The antibody Fv covered a patch of NFATC2-interacting protein where a stretch of β-sheet met neighbouring loops. The strands offered aromatic side chains, while the loops presented exposed backbone and several acidic groups.

Target sequence: MRKSEPLQSVVDHMATHLGVSPSRILLLFGETELSPTATPRTLKLGVADIIDCVVLASSPEATETSQQLQLRVQGKEKHQTLQVSLSQDSPLKTLMSHYEEAMGLSGQKLSFFFDGTKLSGRELPADLGMESGDLIEVWG

Starting Fv: VH: QVQLVQSGAEVKKPGSSVKVSCKASGGTFGSNAISWVRQAPGQGLEWMGGILVEIGAANYAQKFQGRVTITADESSAYMELSSLRSEDTAVYYCATKDPGAPKGGLAYWGQGTLVTVSS VL: DIQMTQSPSTLSASVGDRVTITCRASQNIYSNLAWYQQKPGKAPNLLIYKASKLHTGVPSRFSGSGSGTEFTLTISSLQPDDLATYYCQQRFGLPTFGQGTKVEVK

Backbone model:
Amino acid sequence: MRKSEPLQSVVDHMATHLGVSPSRILLLFGETELSPTATPRTLKLGVADIIDCVVLASSPEATETSQQLQLRVQGKEKHQTLQVSLSQDSPLKTLMSHYEEAMGLSGQKLSFFFDGTKLSGRELPADLGMESGDLIEVWG
Amino acid sequence: QVQLVQSGAEVKKPGSSVKVSCKASGGTFGSNAISWVRQAPGQGLEWMGGILVEIGAANYAQKFQGRVTITADESSAYMELSSLRSEDTAVYYCATKDPGAPKGGLAYWGQGTLVTVSS
Amino acid sequence: DIQMTQSPSTLSASVGDRVTITCRASQNIYSNLAWYQQKPGKAPNLLIYKASKLHTGVPSRFSGSGSGTEFTLTISSLQPDDLATYYCQQRFGLPTFGQGTKVEVK
């Protein structure tokens, strides 16, 4: 992404890639929501900074579900990063499948790692002590 | 319980390379990650890089990118540092987390390997 | 890289004192922080992980607190055995250590 381009271009790209309305895409830097009209330059974002993309399950006015976590899922390339909402009691396979579909990597052999340990997909975030903002690394 | 045993001290000339080994015993070596941390005399700890043993994927601190290579086999990890300089004189540690402690820190450490770079 | 700044660099205290060491991150790292103790000539020992969780076998006088960018290691009642250098480490991104805090007993 060029530093002078509005983040709306990222929103539009992810919406198209994910097959969802752009209104369901939320961009975050840390815990701060980023405006789609802002640019990496005006926000002073560097090449090492990570922008999180959250796909909302419903409109922003919807009641939040308790016990949801916002996990960062990061692939080998910068644009292969996705923030996924997941219940603390949902198997991580749900997140893995979602990531594979969202990134167009279905059918590839991907390995998911949390805190240096390979995930089978049967684990629950609660059993691993996961918190919002935690990172899952993807290799493949 | 994981135990990490490192190779012995080395004396190297500037411009050469060093390869330090870290042999693991006990625990689940192949399903974990190994980190390399160094400490120059009188200085603090510096993370150099790490490796996901199962798939051989390594990450490096930007400072060492291009000079360090981290590899692993069934029971050992290796750290090779090239183009050595006098400021690379340090104790080099391998370390790993407790696989049973989610988001755990580095719970198991090797004994350290002193590498001295002098002309 | 995420910078970790510890303070103070050196601390001198009496046995029984409450000791506090702080660690500041250059960006939000949530709870992804570990604390280590290192005695001269030895490898570091893990004290605290996930900002506040006590590693197995660590005396209960050690505690950790904080989240986001500000973190604290507390020794509730300093003992002679606590003479060491203490390091924080963020594990949110590629790991980085603070500069260390040397604790001396008066």

All structures and binding changes described here were predicted by computation, and none was observed in an experiment. Residues are numbered sequentially along each chain, not by an antibody convention.

At the outset, heavy-chain CDR-H2 lay over the target's F113 and W139, CDR-H3 met its F114 and D115, and the light chain bordered its E131 to G133 loop. Each mutant was compared with the template, the best design up to that point.

## Mutant 1

Heavy-chain N59->H with light-chain Y30->F seemed to help predicted binding, and the mutant became the template. In CDR-H2, N59 had only grazed target E137 and W139, whereas histidine hydrogen-bonded to E137. In CDR-L1, the ring lost its hydroxyl and shifted from target S132 and G133 to E131 and S132. Heavy-chain K97 also gained a hydrogen bond to target T117. Either substitution could have supplied the benefit.

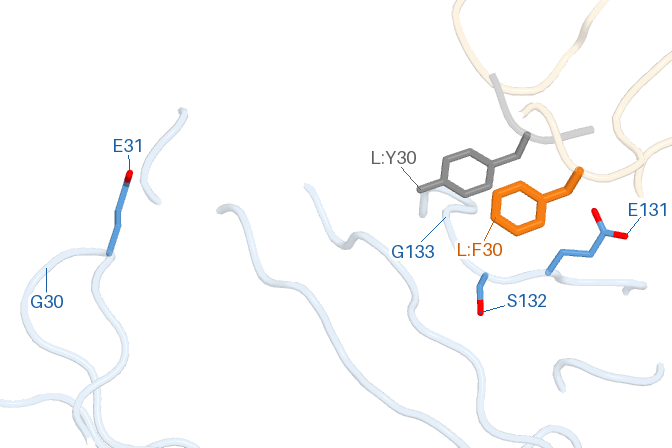
Light-chain Y30->F beside target E131, S132 and G133, with the old side chain gray, the new one orange and target residues blue. These views use one predicted model apiece and draw its polar contacts as dashes; the text counts only contacts that most of the models share.

## Mutant 2

For heavy-chain S31->L/A33->N/K97->N, the computed change in binding was a large decrease. The model could not place the mutant reliably. In the template, A33 had rested on target G116, S31 had brushed the same loop, and K97 had paired with target D115 and bonded to T117. A short, neutral asparagine could not replace that salt bridge, a plausible cost, although the CDR-H1 substitutions may have contributed.

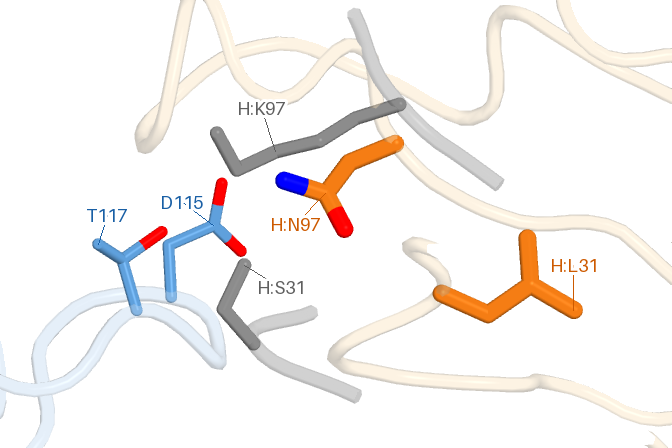
Heavy-chain K97->N and S31->L near target D115 and T117.

## Mutant 3

The mutant combining heavy-chain E54->L with light-chain K50->R/F92->N was predicted to have much lower affinity. No dependable binding geometry emerged. Leucine removed the charge that had paired E54 with target K118, and asparagine removed the ring that had lain on target G133. K50 had made only marginal contact with target G129. The effects could not be separated.

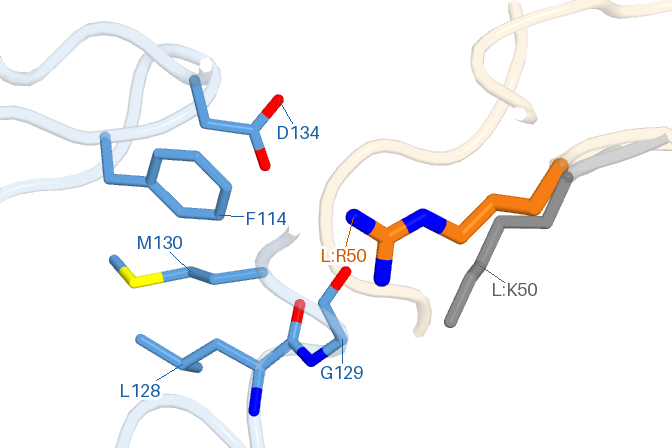
Light-chain K50->R, overlaid on the template's pose, near target L128, G129 and D134.

## Mutant 4

Of the template and the heavy-chain S31->N/L52->I mutant, the better predicted binder was the mutant, which was carried forward. Where serine had skimmed the target loop, N31 packed against T117 and K118 and made hydrogen bonds to both. I52 kept leucine's contact with target F113 but lost those with G116 and W139. The new polar contacts offered the more visible explanation, though neither substitution was tested alone.

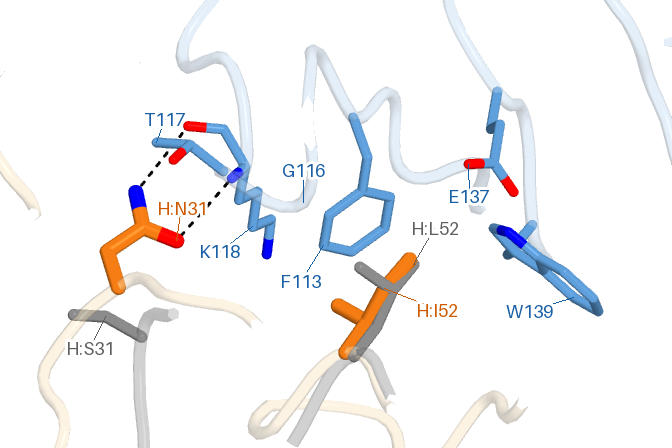
Heavy-chain L52->I and S31->N with target F113, G116, T117, K118 and W139.

## Mutant 5

With heavy-chain K97->V and light-chain F30->M built in, the target was expected to find the antibody a far looser partner. The complex could not be modelled with confidence. Valine had neither the reach nor the donor group with which K97 had met target D115 and T117. Methionine replaced a flat ring on target S132 and G133 with a flexible chain. Either loss could have mattered.

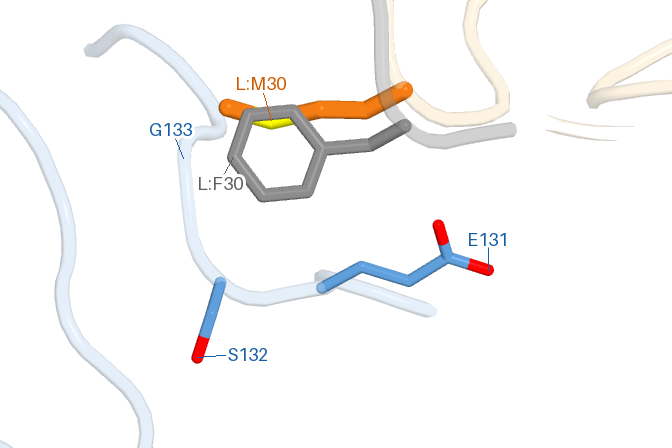
Light-chain F30->M beside target E131, S132 and G133.

## Mutant 6

Heavy-chain A33->I/K97->R/P102->F appeared to improve modelled binding and gave the next template. I33 packed on target D115 and G116, where alanine had scarcely reached G116. R97 kept lysine's hydrogen bond to target T117 and engaged D115 through both a salt bridge and a backbone hydrogen bond, as a guanidinium group's several donors allow. F102 added target T117 to proline's contacts with F114 and L128.

Together, the larger side chains seemingly enclosed the loop more fully. The gain came even though heavy-chain N31 let go of target K118 and heavy-chain E54 lost its salt bridge to that residue.

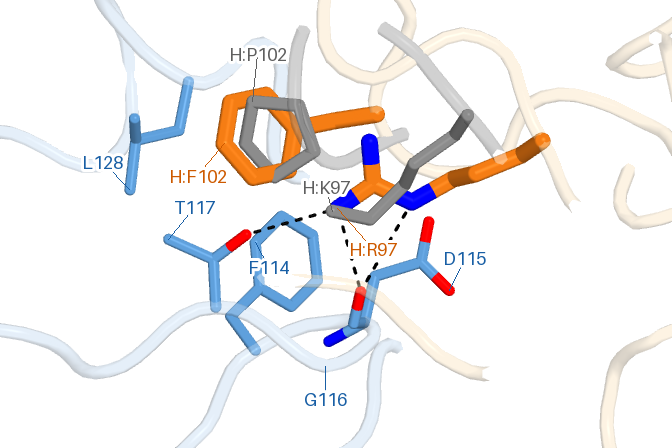
Heavy-chain P102->F and K97->R around target F114, D115, T117 and L128.

## Mutant 7

Heavy-chain N32->T/K103->G registered a predicted increase in binding, and both substitutions were kept. T32 lost a backbone hydrogen bond to target G116. G103 gave up lysine's packing on target F114 and D134 but retained the backbone bond to D115. These local losses did not explain the gain. However, light-chain K50 and K53 now formed salt bridges with target D134 and E131, respectively, so removing the CDR-H3 lysine may have opened that acidic patch to them.

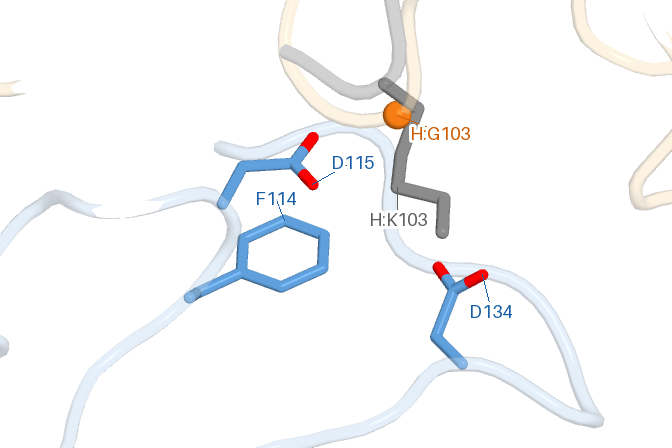
Heavy-chain K103->G near target F114, D115 and D134.

## Mutant 8

Heavy-chain I52->T with light-chain S31->N was classed by the prediction as strongly affinity-lowering. Its position on the target was left uncertain. In the current template, I52 lay against target F113, G116 and W139, while light-chain S31 hardly reached E131. A smaller, polar threonine probably suited the aromatic patch poorly, though the light-chain substitution could not be excluded as a cause.

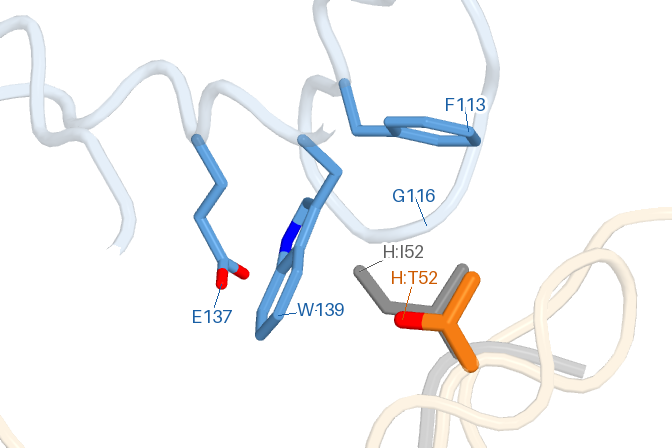
Heavy-chain I52->T, overlaid on the template's pose, facing target F113, G116 and W139.

## Mutant 9

Between the template and heavy-chain N31->Y/I33->R/R97->N, the model favored the template by a wide margin. It found no convincing arrangement for the mutant. All three original residues had held the target's D115 to T117 segment. Tyrosine and arginine may have crowded that loop, while asparagine at heavy-chain 97 again removed the long, basic partner of D115.

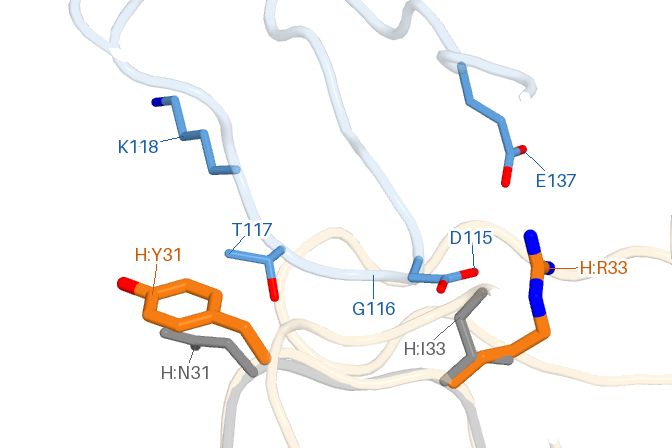
Heavy-chain N31->Y and I33->R, overlaid on the template's pose, beside target D115, G116 and T117.

## Mutant 10

Introducing heavy-chain T32->G/H59->N and light-chain F30->Y made the antibody a looser predicted partner. N59 still hydrogen-bonded to target E137 but lacked histidine's packing on W139. Y30 covered target S132 and G133 as phenylalanine had. G32 restored a backbone bond to target G116, yet heavy-chain N31 lost its bond to T117 and heavy-chain E54 left F113. Because this mutant undid both substitutions of the first, it lent that pair some support without distinguishing between them.

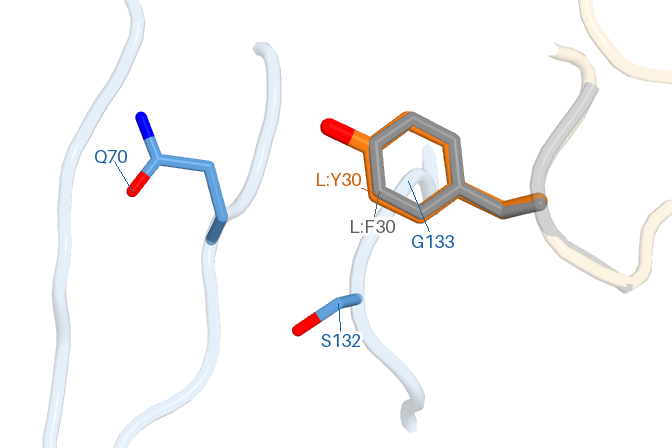
Light-chain F30->Y near target Q70, S132 and G133.

## Mutant 11

Heavy-chain I33->F/V53->I/R97->K seemed to hurt computed binding badly. F33, although larger than isoleucine, made only glancing contact with target D115 and G116. K97 preserved the hydrogen bond to target T117 but lost the one to the D115 backbone. Neither valine nor isoleucine at heavy-chain 53 touched the target consistently. A new salt bridge from light-chain R91 to target D115 did not compensate, suggesting that fit around this loop mattered beyond charge alone.

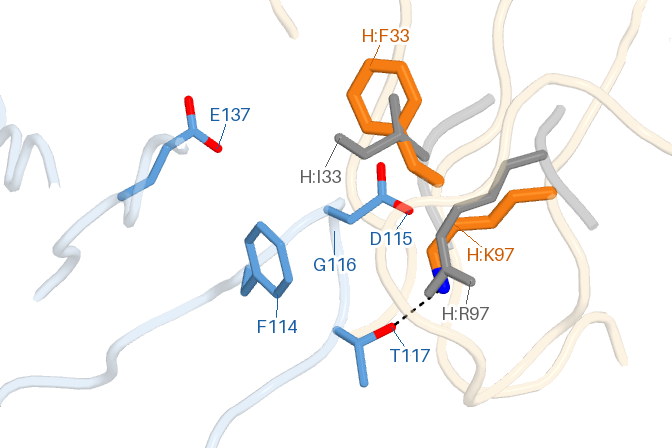
Heavy-chain R97->K and I33->F around target D115, G116 and T117.

## Mutant 12

For heavy-chain I33->K with light-chain F30->S/K53->W, the prediction was a steep fall in binding. The antibody shifted on the target. K33 formed a salt bridge with target E137 in place of packing on D115 and G116. S30 exchanged ring packing for a hydrogen bond to the target's S132 backbone, and W53 forfeited the salt bridge to E131. Heavy-chain N31, I52 and E54 also lost packing. The new polar bonds apparently could not repay the disrupted fit.

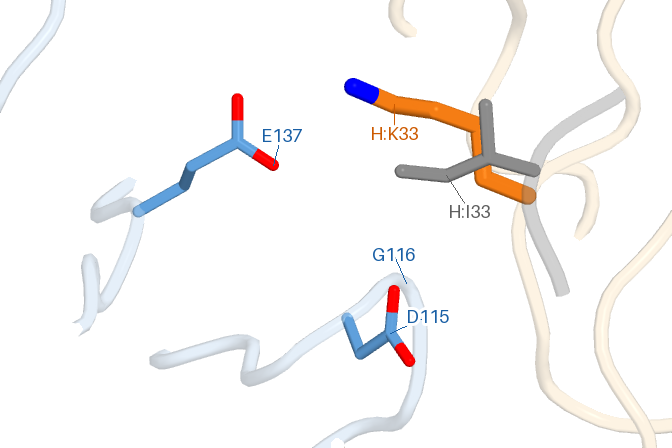
Heavy-chain I33->K near target D115, G116 and E137.

## Mutant 13

The heavy-chain I52->L/I55->L mutant was rated affinity-lowering in the model. Both leucines still packed on target F113 and W139, and the only lost contact was between heavy-chain 52 and target G116. Since the substitutions merely moved a branch point, side-chain shape probably mattered here. The result agreed with the fourth mutant in favoring isoleucine at 52, again without isolating it.

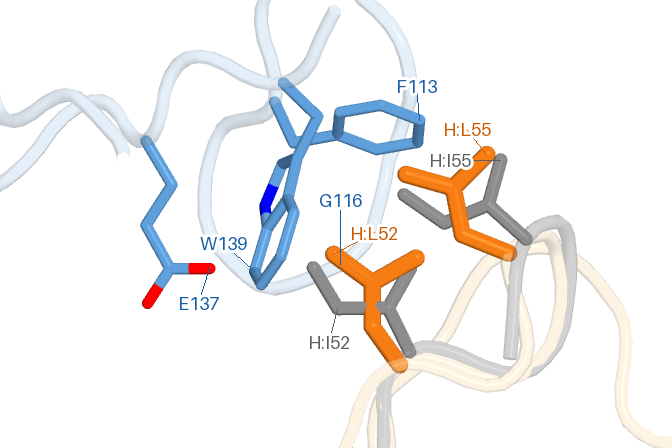
Heavy-chain I52->L and I55->L against target F113, G116 and W139.

## Mutant 14

Of the template and the mutant bearing heavy-chain A57->V and light-chain F92->I, the template was by far the better predicted binder. V57 still touched target W139, and I92 preserved the contacts with target R72 and G133. Heavy-chain I52 lost its packing on W139, perhaps displaced by the bulkier valine. Otherwise, the contacts did little to explain so large a drop.

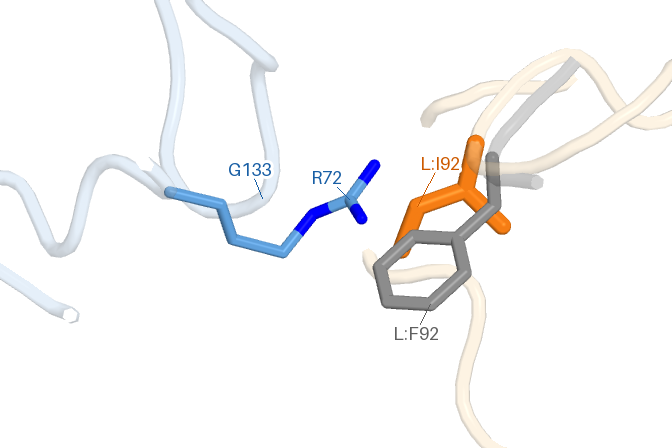
Light-chain F92->I beside target R72 and G133.

## Mutant 15

Given heavy-chain G103->F/G104->T and light-chain F30->W, the antibody was expected to become a tighter partner, and this mutant replaced the template. F103 kept the backbone bond to target D115 and added packing on F114 and D115. T104, like glycine, only brushed D115. The broader W30 ring reached target Q70 while still covering S132 and G133. Heavy-chain R97 regained its salt bridge to target D115, and heavy-chain F102 now packed there too. Added aromatic coverage was a likely reason for the gain.

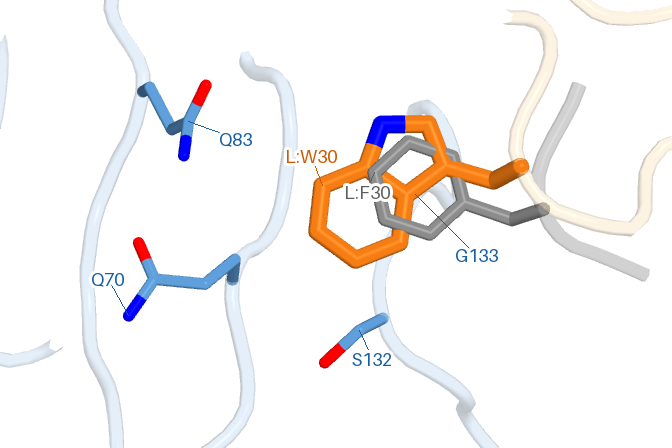
Light-chain F30->W near target Q70, S132 and G133.

## What the target wanted

The fifteenth mutant was the best design overall, with a confidently modelled interface and predicted binding far better than at the start.

Final Fv: VH: QVQLVQSGAEVKKPGSSVKVSCKASGGTFGNTIISWVRQAPGQGLEWMGGIIVEIGAAHYAQKFQGRVTITADESSAYMELSSLRSEDTAVYYCATRDPGAFFTGLAYWGQGTLVTVSS VL: DIQMTQSPSTLSASVGDRVTITCRASQNIWSNLAWYQQKPGKAPNLLIYKASKLHTGVPSRFSGSGSGTEFTLTISSLQPDDLATYYCQQRFGLPTFGQGTKVEVK

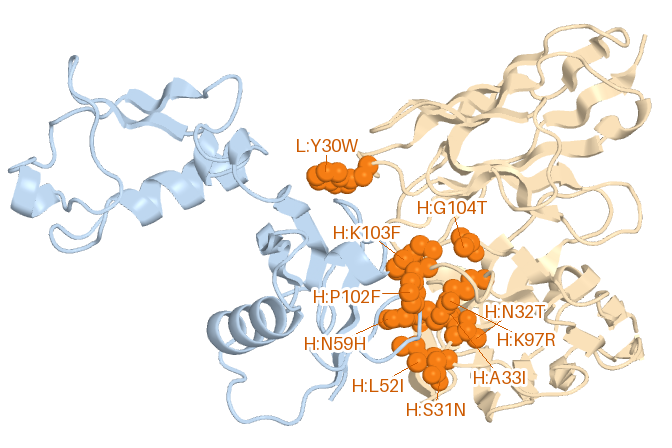
The final complex, with the target pale blue, the binder pale orange and side chains that differ from the start shown as orange spheres.

Because substitutions always came in groups, the preferences at single positions remained inferences. The predictions favored close enclosure of the target's F114 to T117 loop, using heavy-chain N31 for hydrogen bonding and packing, a compact aliphatic I33, a long, basic R97, and aromatic F102 and F103. Over target F113 and W139, they favored β-branched heavy-chain I52 and I55, a small A57, and H59, which also bonded to target E137. On the light-chain side, they favored aromatic W30 and F92 against the surface formed by target Q70, R72, S132 and G133, with K50 and K53 facing the acidic D134 and E131.

The predictions disfavored mutants with short, neutral residues at heavy-chain 97, polar, charged or aromatic residues at heavy-chain 33, threonine at heavy-chain 52, or no ring at light-chain 30 or 92. An extra salt bridge did not rescue predicted binding when the surrounding packing was lost.